A minibinder for a Chryseobacterium response regulator receiver domain-containing protein

Our target is a response regulator receiver domain-containing protein from Chryseobacterium.

Here is the target sequence: MTKDYLNVFLIEDDEGKRIFFENIFTDSKIAITTNTFHNVKCVMDLLGEEDILVPEMVWINKSILEKDNSEFLSEIKSDVKFNTMVILIYSEKFKNDEEDDFLVKGANILMKLPDNYKDMKKIVSEIITINWQYHTSGFNKNNFIMKV

And here is the starting minibinder: NVKITVKQGKSERTVDLDIDDAEDIFEVLERLIDELADENDDDDNVFDVTLVFPNGSVVEMQMER

In silico complex, binder last:
Amino acid sequence: MTKDYLNVFLIEDDEGKRIFFENIFTDSKIAITTNTFHNVKCVMDLLGEEDILVPEMVWINKSILEKDNSEFLSEIKSDVKFNTMVILIYSEKFKNDEEDDFLVKGANILMKLPDNYKDMKKIVSEIITINWQYHTSGFNKNNFIMKV
Amino acid sequence: NVKITVKQGKSERTVDLDIDDAEDIFEVLERLIDELADENDDDDNVFDVTLVFPNGSVVEMQMER
């Protein structure tokens, strides 16, 4: 019911992109706490700990997910502990049918990165806003999917 | 404006909403769901929701009451 901030895990190994997203999150009207990881394994190890607060969102660079043999989606979606966790995959480009393949595997949001900062800030702000409402509403909700 | 559509079986409601305040979306959804639930006593309480944003982004989800 009462939530002070949106917890976001960011899986990104490029420092420029990490700083870019962290700056946008810091400027958000919604309070965001970001934890950043270089790879999927570090996130899986952390999420396996008993006392961890489950983040509301996980943002993943597609290239890292592909590198790490992408069992991440199936493992997360098989555990009821993570039912409400929103998984966002971002990339400069998605191939034909690739978005549908990720959705079938359990991704919730597929974000094609725009080529300019203004549009990027706008899209990220929209995603953060709807996910804040999704996680703070009292409704029983399933199968959240967003295509950007 | 966000175009909000809620469906339950054959019944449907659509509303256009100004998104200046994102908290309004789920309040509007609650109202639409209540209206549909009052009309369809013998259907399950599963509602298919679609949101279409001005930039072309689409959200889909299922909600239960």
């Amino acid at each position: 019911m009462t939530k002070d901030y949106l917890n976001v895990f960011l899986i990104e190994d490029d420092e420029g992109k990490r700083i870019f997203f962290e700056n946008i999150f810091t400027d958000s009207k919604i309070a965001i706490t970001t934890n950043t990881f270089h790879n999927v394994k570090c996130v899986m190890d952390l999420l396996g700990e008993e006392d961890i607060l489950v983040p509301e969102m996980v943002w993943i660079n597609k290239s890292i997910l592909e590198k790490d043999n992408s069992e991440f989606l199936s493992e997360i979606k098989s555990d009821v502990k993570f039912n409400t966790m929103v998984i966002l995959i971002y990339s400069e480009k998605f191939k034909n049918d690739e978005e549908d393949d990720f959705l079938v595997k359990g991704a919730n949001i597929l974000m094609k990165l725009p080529d300019n900062y203004k549009d990027m800030k706008k899209i990220v702000s929209e995603i953060i806003t709807i996910n804040w409402q999704y996680h703070t509403s009292g409704f029983n909700k399933n199968n959240f999917i967003m295509k950007v | 404006n966000v175009k909000i559509t809620v469906k339950q079986g054959k019944s449907e409601r659509t509303v256009d909403l100004d998104i200046d305040d994102a908290e309004d979306i789920f309040e509007v959804l609650e109202r639409l769901i209540d209206e549909l639930a009052d009309e369809n006593d013998d259907d399950d309480n599963v509602f298919d929701v679609t949101l279409v944003f001005p930039n072309g982004s689409v959200v889909e989800m299922q909600m239960e009451r």

Every structure, and every verdict on whether a change strengthens, weakens or preserves binding, is computed rather than measured.

We begin with p.Arg65Leu, at the binder's C-terminus. With this change, the binder is predicted to hold the target less firmly. Arg65 only grazes the target's Phe139, yet with leucine there the complex can no longer be placed reliably. Perhaps this end of the chain prefers a polar side chain, but so faint a contact does not explain the result. The starting design remains the running best.

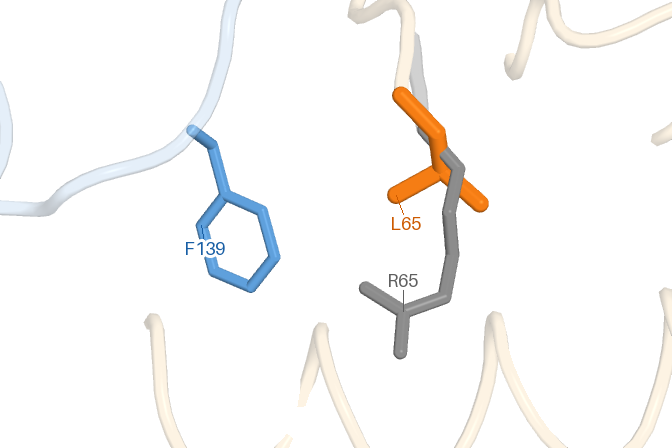
Here is p.Arg65Leu, laid onto the earlier pose near target Phe139, with the old side chain gray, the new one orange and the target blue. Only one of the repeated predictions is pictured each time, with dashes for its possible hydrogen bonds; some don't hold up in repeat predictions, and the text doesn't count them.

Round two is p.Ala22Thr, in the binder's first helix. In this binder, the change does not appreciably alter predicted binding. Neither alanine nor threonine keeps a consistent contact with the target, so the added hydroxyl and methyl groups seem to find no partner. We keep alanine.

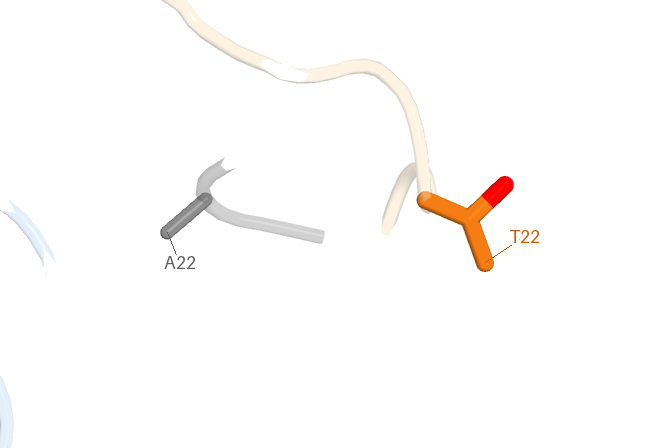
This is p.Ala22Thr, with no target residue near enough to draw.

Next door in the same helix comes p.Glu23Gln. Once it is made, the binder is expected to grip the target about as tightly as the running best does. Glutamate brushes the target's Gln133, while its neutral counterpart makes no lasting contact. The negative charge apparently matters little here, and Glu23 stays.

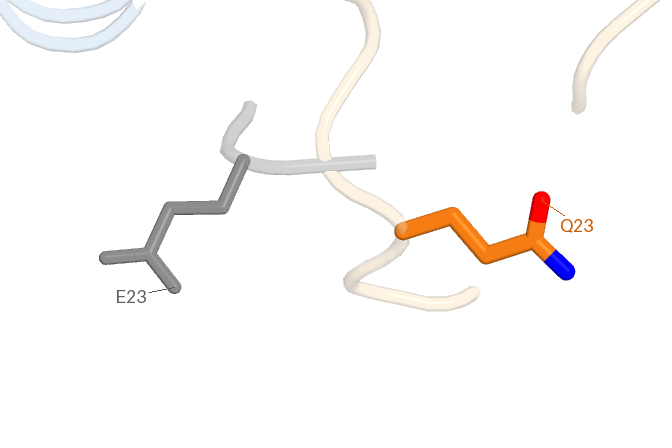
We see p.Glu23Gln, with no target residue within drawing range.

Round four brings p.Val58Ile, in the binder's fourth strand, and the prediction flags it as probably indistinguishable from the running best. Both residues form a backbone-to-backbone hydrogen bond with the target's Lys147. Both are also beta-branched, a shape that suits strands, and an extra carbon need not disturb a main-chain bond. We stay with valine.

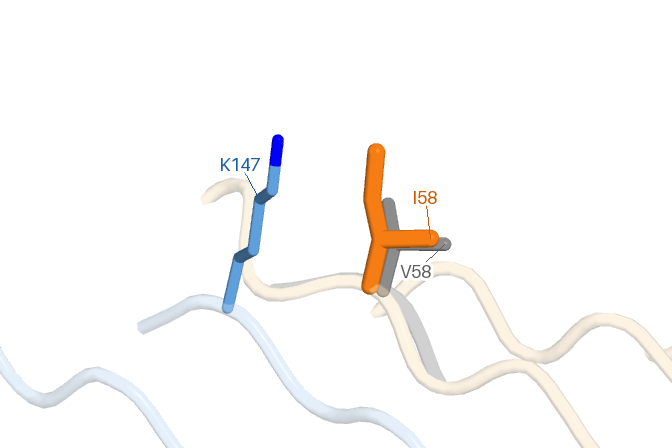
The change p.Val58Ile appears beside target Lys147.

Further along that strand we try p.Glu64Ala. With alanine, the modelled binder holds the target less firmly. Glu64 pairs its backbone with that of the target's Asn140, whereas the variant yields no trustworthy bound arrangement. Alanine could in principle make the same bond, so that contact alone cannot account for the loss; the side chain's charge or polarity may matter. Glutamate is retained.

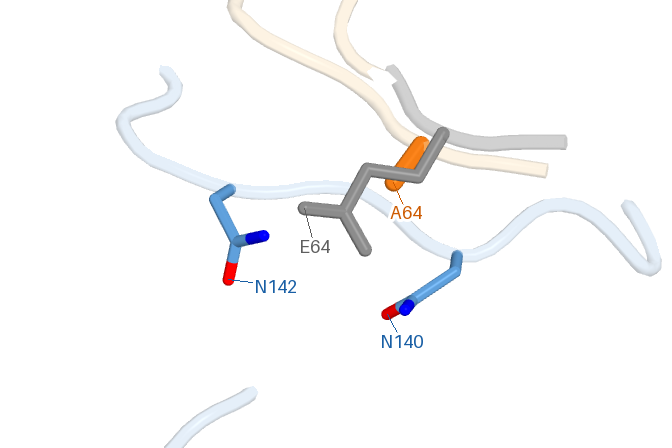
Here p.Glu64Ala is laid onto the earlier pose, by target Asn140 and Asn142.

Round six returns to the helix with p.Asp24Glu. In this binder, the change boosts predicted binding. Aspartate lightly touches the target's Gln133, while glutamate, with the same charge and one more methylene, has no regular target contact. The gains lie elsewhere: binder Ala22 settles against target Ile130, binder Glu23 against target Gln133, and binder Gln62 against target Asn142. Meanwhile Gln62 loses its hydrogen bond to target Asn143, and binder Phe26 leaves target Ser137. The benefit is plausibly indirect, through how the helix sits. This becomes the running best.

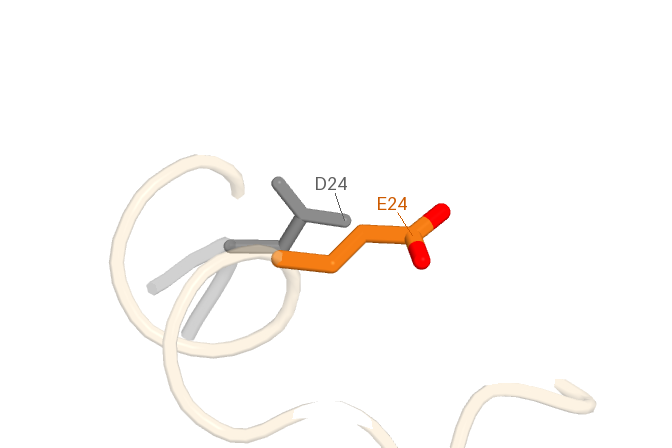
This view shows p.Asp24Glu, with no target residue close enough to include.

Now consider p.Val59Phe, in the fourth strand. Once it is made, the binder is predicted to grip more loosely than the running best does. Valine rests on the target's Phe144 and Met146. Phenylalanine reaches target Ile123, Glu126, Ile127, Ile130, Met146 and Val148, but the binder moves. Its Glu60 now pairs with the backbone of target Lys147, its Ala22 and Phe53 leave target Ile130, and its Asn55 loses a hydrogen bond to target Glu126. The ring seems too bulky for the original seat, and more contacts for one residue need not mean a better interface. We keep valine.

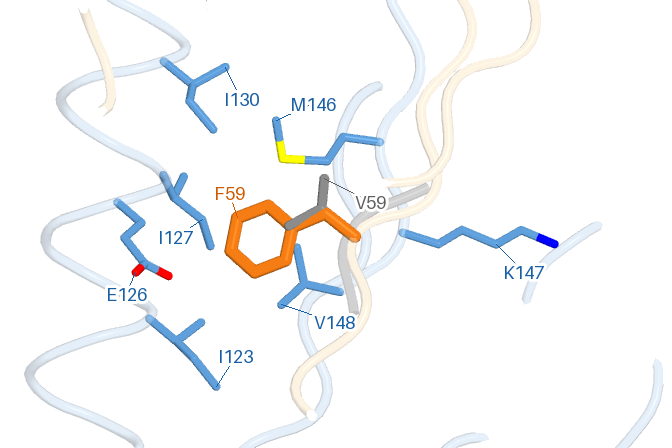
Around p.Val59Phe are target Ile123, Glu126, Ile127, Ile130, Met146, Lys147 and Val148.

Round eight, on the same strand, is p.Gln62Leu, flagged in the prediction as probably looser than the running best. Glutamine lies against the target's Asn142 and pairs with its backbone. Leucine does both with target Ile145 instead, and binder Glu60 again pairs with target Lys147. In other words, the strand's register, its alignment with the partner strand, has slipped by two residues. Contacts with target Ile130 and Glu126 are lost too. Leucine may prefer a hydrophobic neighbor to a polar one. The change is dropped.

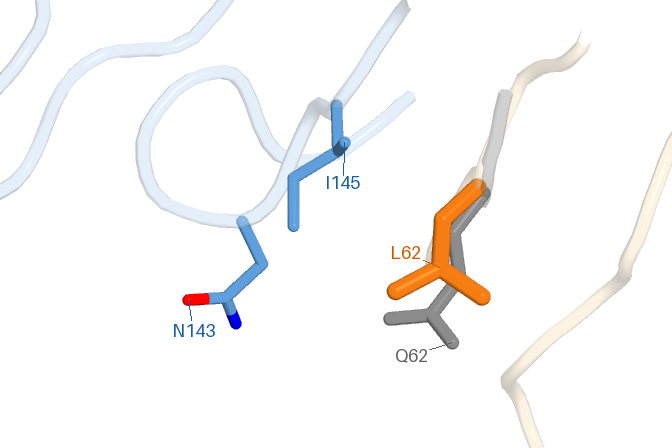
We see p.Gln62Leu with target Asn143 and Ile145.

At the same position we try p.Gln62Lys. With lysine, the binder is computed to hold the target less firmly. Its backbone partner also switches from target Asn142 to Ile145, and the displaced binder gives up packing between its Glu23 and target Gln133, its Glu30 and target Phe139, and its Phe53 and target Ile130. Since lysine is charged, hydrophobicity cannot be the whole story. One possibility is that this site favors a side chain able to accept hydrogen bonds, which neither replacement can do. Gln62 stays.

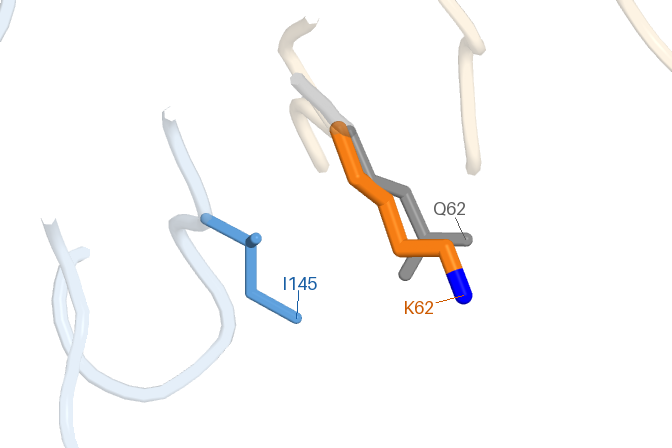
Here is p.Gln62Lys next to target Ile145.

Round ten is p.Asn55Ser, in the loop leading into the fourth strand. In this binder, serine improves predicted binding. Asparagine hydrogen-bonds to the target's Glu126; serine engages that residue through both side chain and backbone. A small hydroxyl suits a carboxylate partner and may let the loop approach more closely. The binder's helix adjusts too: Ala22 and Glu23 trade their packing contacts for backbone hydrogen bonds to target Gln133, and binder Ile25 meets target Ile130. We carry serine forward alongside Glu24.

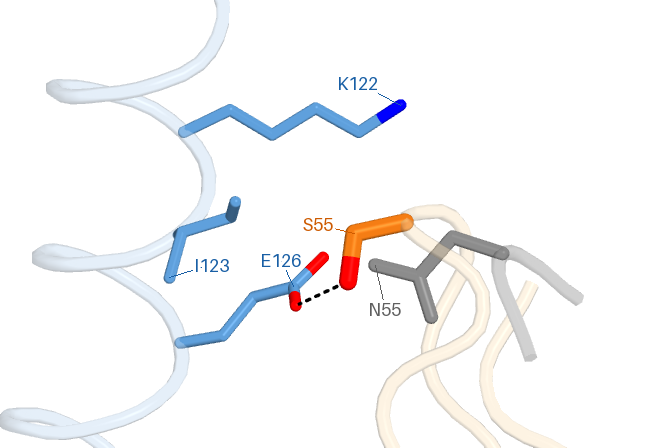
The change p.Asn55Ser is drawn with target Lys122, Ile123 and Glu126.

Back in the helix comes p.Ala22Gln. Once it is made, the expected grip is about as tight as that of the running best. The backbone bond to target Gln133 survives, and the longer side chain reaches target Thr129. However, binder Glu23 loses its own bond to Gln133, and binder Phe53 comes away from target Ile130 and Met146. Gains and losses may cancel, and alanine remains.

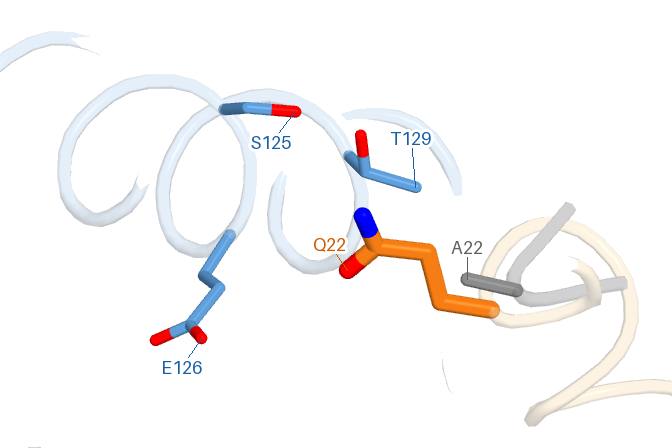
This is p.Ala22Gln near target Ser125, Glu126 and Thr129.

Round twelve revisits the C-terminus with p.Arg65His, which the prediction marks as probably no different from the running best. Histidine skims the target's Phe139 just as arginine does. Arginine itself therefore looks dispensable, and the result fits a preference for polar residues here, although leucine was tested in an earlier design. We leave Arg65 in place.

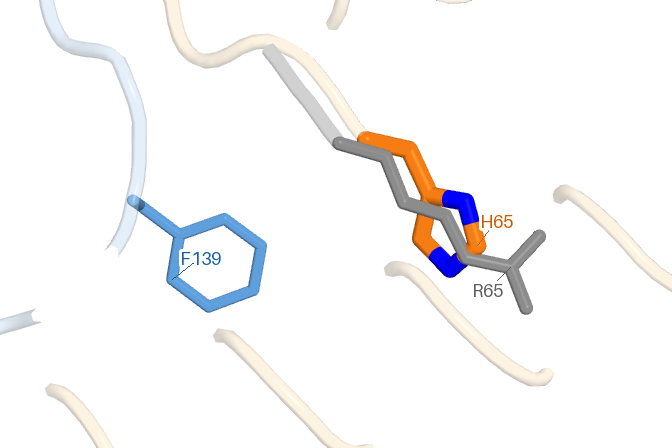
We see p.Arg65His beside target Phe139.

Next is p.Gln62Asp, in the fourth strand. With aspartate, the binder is predicted to hold the target about as firmly. In the current running best, Gln62 pairs with the backbone of target Asn142 and once more hydrogen-bonds to target Asn143. Aspartate preserves both interactions. That supports the idea that a hydrogen-bond acceptor, neutral or negative, helps keep this strand aligned. With no clear gain, we keep glutamine.

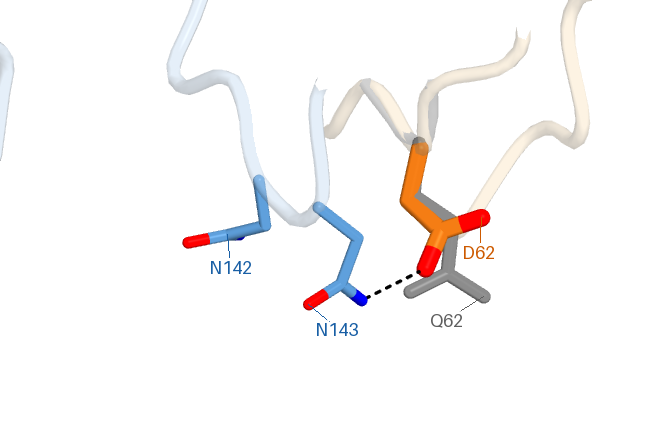
Here p.Gln62Asp appears with target Asn142 and Asn143.

Round fourteen is p.Ile19Glu, in the loop before the helix. In this binder, the change strengthens computed binding. Neither residue holds a persistent contact with the target, so the contacts offer no explanation. Glutamate might suit a solvent-facing loop better, or feel a distant attraction to the target's Lys122, but these are conjectures. Glu19 joins the running best.

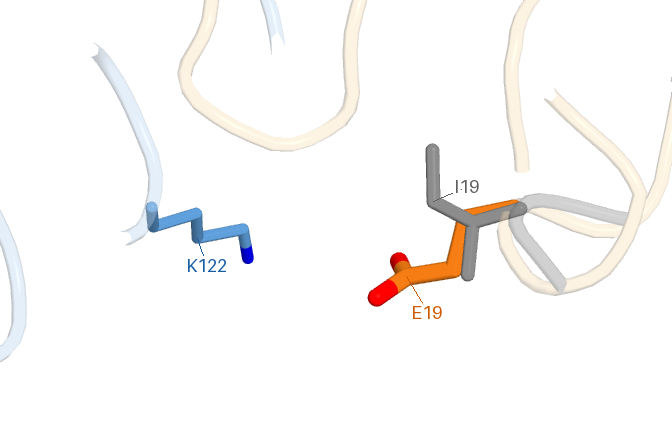
This view places p.Ile19Glu with target Lys122.

Now take p.Pro54Asp, in the loop between the third and fourth strands. Once it is made, the binder is expected to grip more loosely than the running best does. Proline only just reaches target Lys122 and Glu126, and aspartate keeps no stable contact. Binder Glu19 gains a salt bridge to Lys122, and binder Ser57 a hydrogen bond to Glu126. But binder Phe26 and Leu51 both lose target Ile130, and Phe26 also loses target Lys141. Proline's rigidity may support that packing, and the new polar contacts apparently cannot replace it. Proline stays.

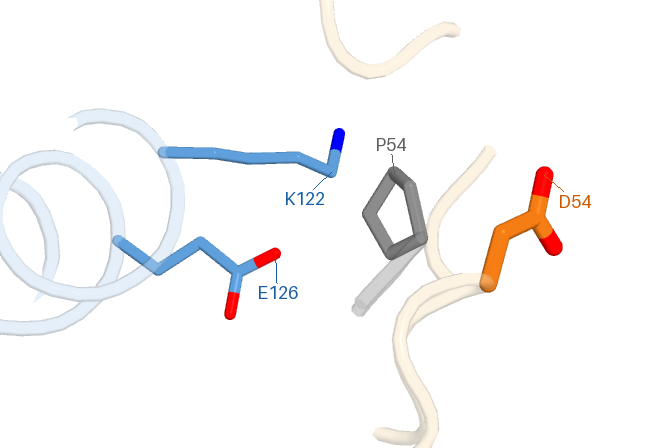
The change p.Pro54Asp is shown with target Lys122 and Glu126.

Round sixteen brings p.Glu24Tyr, in the helix, and the computed verdict is probably level with the running best. In this design both glutamate and tyrosine make only glancing contact with target Gln133. The ring finds no substantial surface to cover, and its tolerance suggests that position 24 does not need a negative charge. We continue with glutamate.

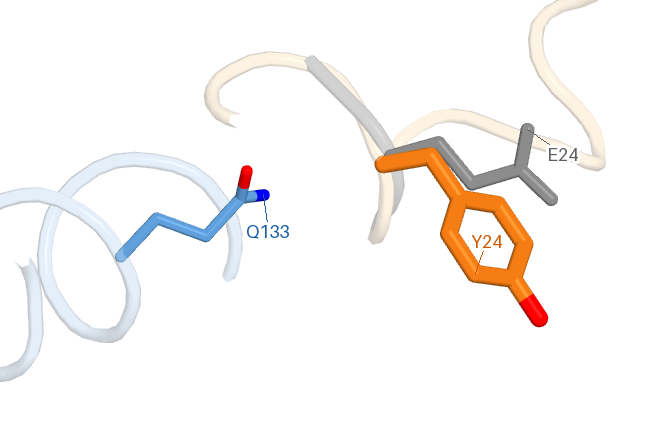
Here is p.Glu24Tyr near target Gln133.

We return to the fourth strand for p.Val59Ala. With alanine, the modelled binder holds the target about as firmly as before. It still sits against target Phe144 and Met146, and binder Glu60 adds packing on target Ile145. Set beside phenylalanine, this suggests that the site accepts a smaller side chain more readily than a much larger one. Valine is kept.

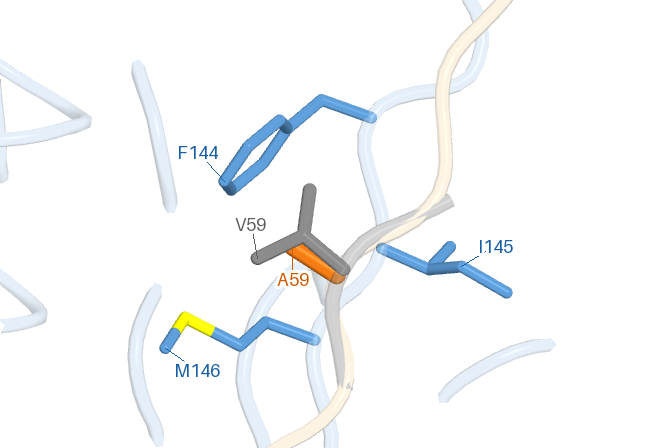
We see p.Val59Ala with target Phe144, Ile145 and Met146.

Round eighteen is p.Ser57Arg, near the start of that strand. In this binder, arginine sharply reduces predicted binding. Serine tucks against the target's Val148. Arginine instead lies along target Ile123 and Glu126, forming a salt bridge with the latter, and the binder shifts. Its Glu60 pairs with target Lys147, the familiar sign of a slipped strand, while its Ile25 loses target Ile130 and its Phe26 loses target Ser137 and Lys141. Accommodating the long side chain seems to cost far more than the salt bridge returns. We keep serine.

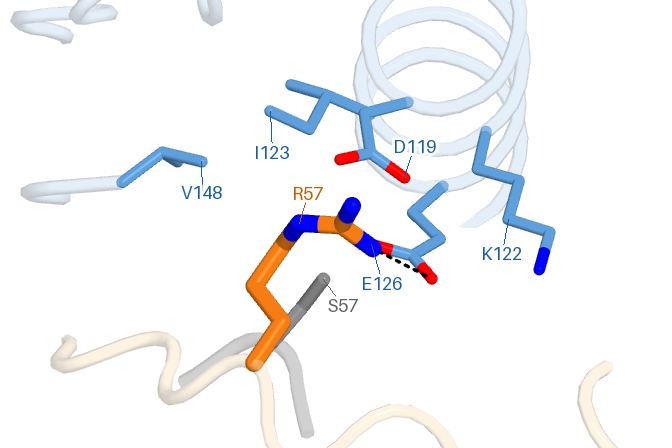
Around p.Ser57Arg are target Asp119, Lys122, Ile123, Glu126 and Val148.

In the helix, we try p.Glu30Trp. Once it is made, the binder is predicted to grip about as tightly as the running best does. Both side chains lean on the target's Phe139. An aromatic partner might suit that ring, but binder Phe26 and Met63 both lose contact with target Lys141, which may offset any benefit. Glu30 remains.

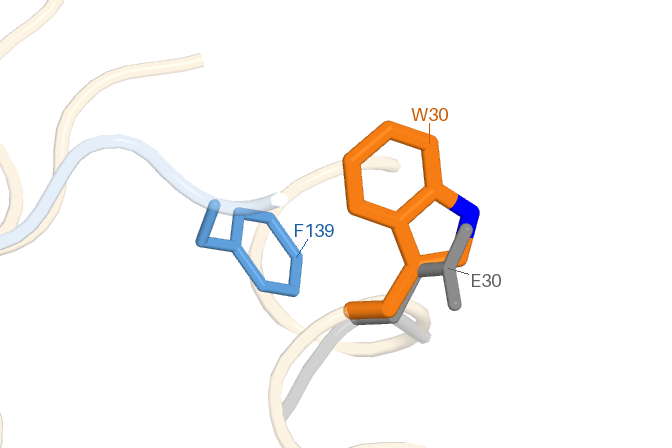
This is p.Glu30Trp beside target Phe139.

The best design overall therefore carries p.Ile19Glu + p.Asp24Glu + p.Asn55Ser. It is predicted to bind far better than the starting design, and its interface is modelled with confidence.

Here is its sequence: NVKITVKQGKSERTVDLDEDDAEEIFEVLERLIDELADENDDDDNVFDVTLVFPSGSVVEMQMER

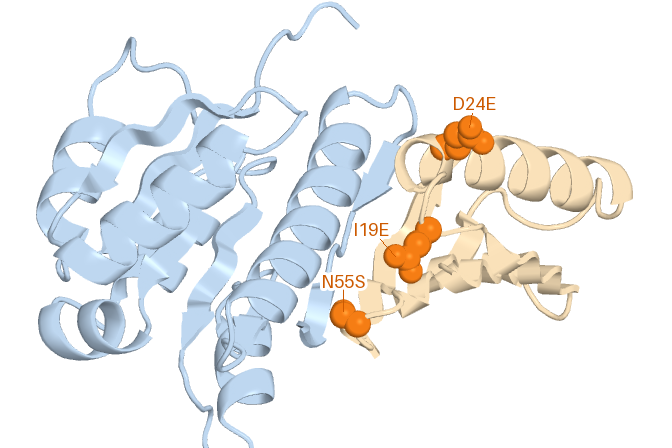
The whole final complex has the target in pale blue and the binder in pale orange, with side chains that differ from the start as orange spheres.

So what does this target want? The predictions favor a binder strand held in one register, with the backbones of Val58, Glu60, Gln62 and Glu64 paired to target Lys147, Ile145, Asn142 and Asn140, respectively. Between them, binder position 59 suits a small hydrophobic residue against target Phe144 and Met146, binder Met61 covers target Tyr134 and Phe144, and binder Met63 meets target Phe139 and Lys141. Among the residues tried in the binder, the predictions favor serine at 57, glutamine or aspartate at 62, glutamate at 64 and a polar residue at 65.

They also favor hydrophobic cover for target Ile130, supplied by binder Ile25, Phe26, Leu51 and Phe53, although those residues, like the two methionines, were never varied. The binder's helix offers backbone hydrogen bonds to target Gln133 and rests its Glu30 and Ile33 on target Phe139. In the binder's loop, proline is favored at 54, with serine at 55 bonding to target Glu126. At the margins, glutamate does better than the starting residues at binder positions 19 and 24, for reasons that remain uncertain.

What the predictions disfavor in the binder is bulk at 57 or 59, leucine or lysine at 62, aspartate at 54, and alanine at 64 or leucine at 65. Above all, be wary of a new salt bridge or hydrophobic contact that comes at the price of the strand's register or the packing around the target's Ile130.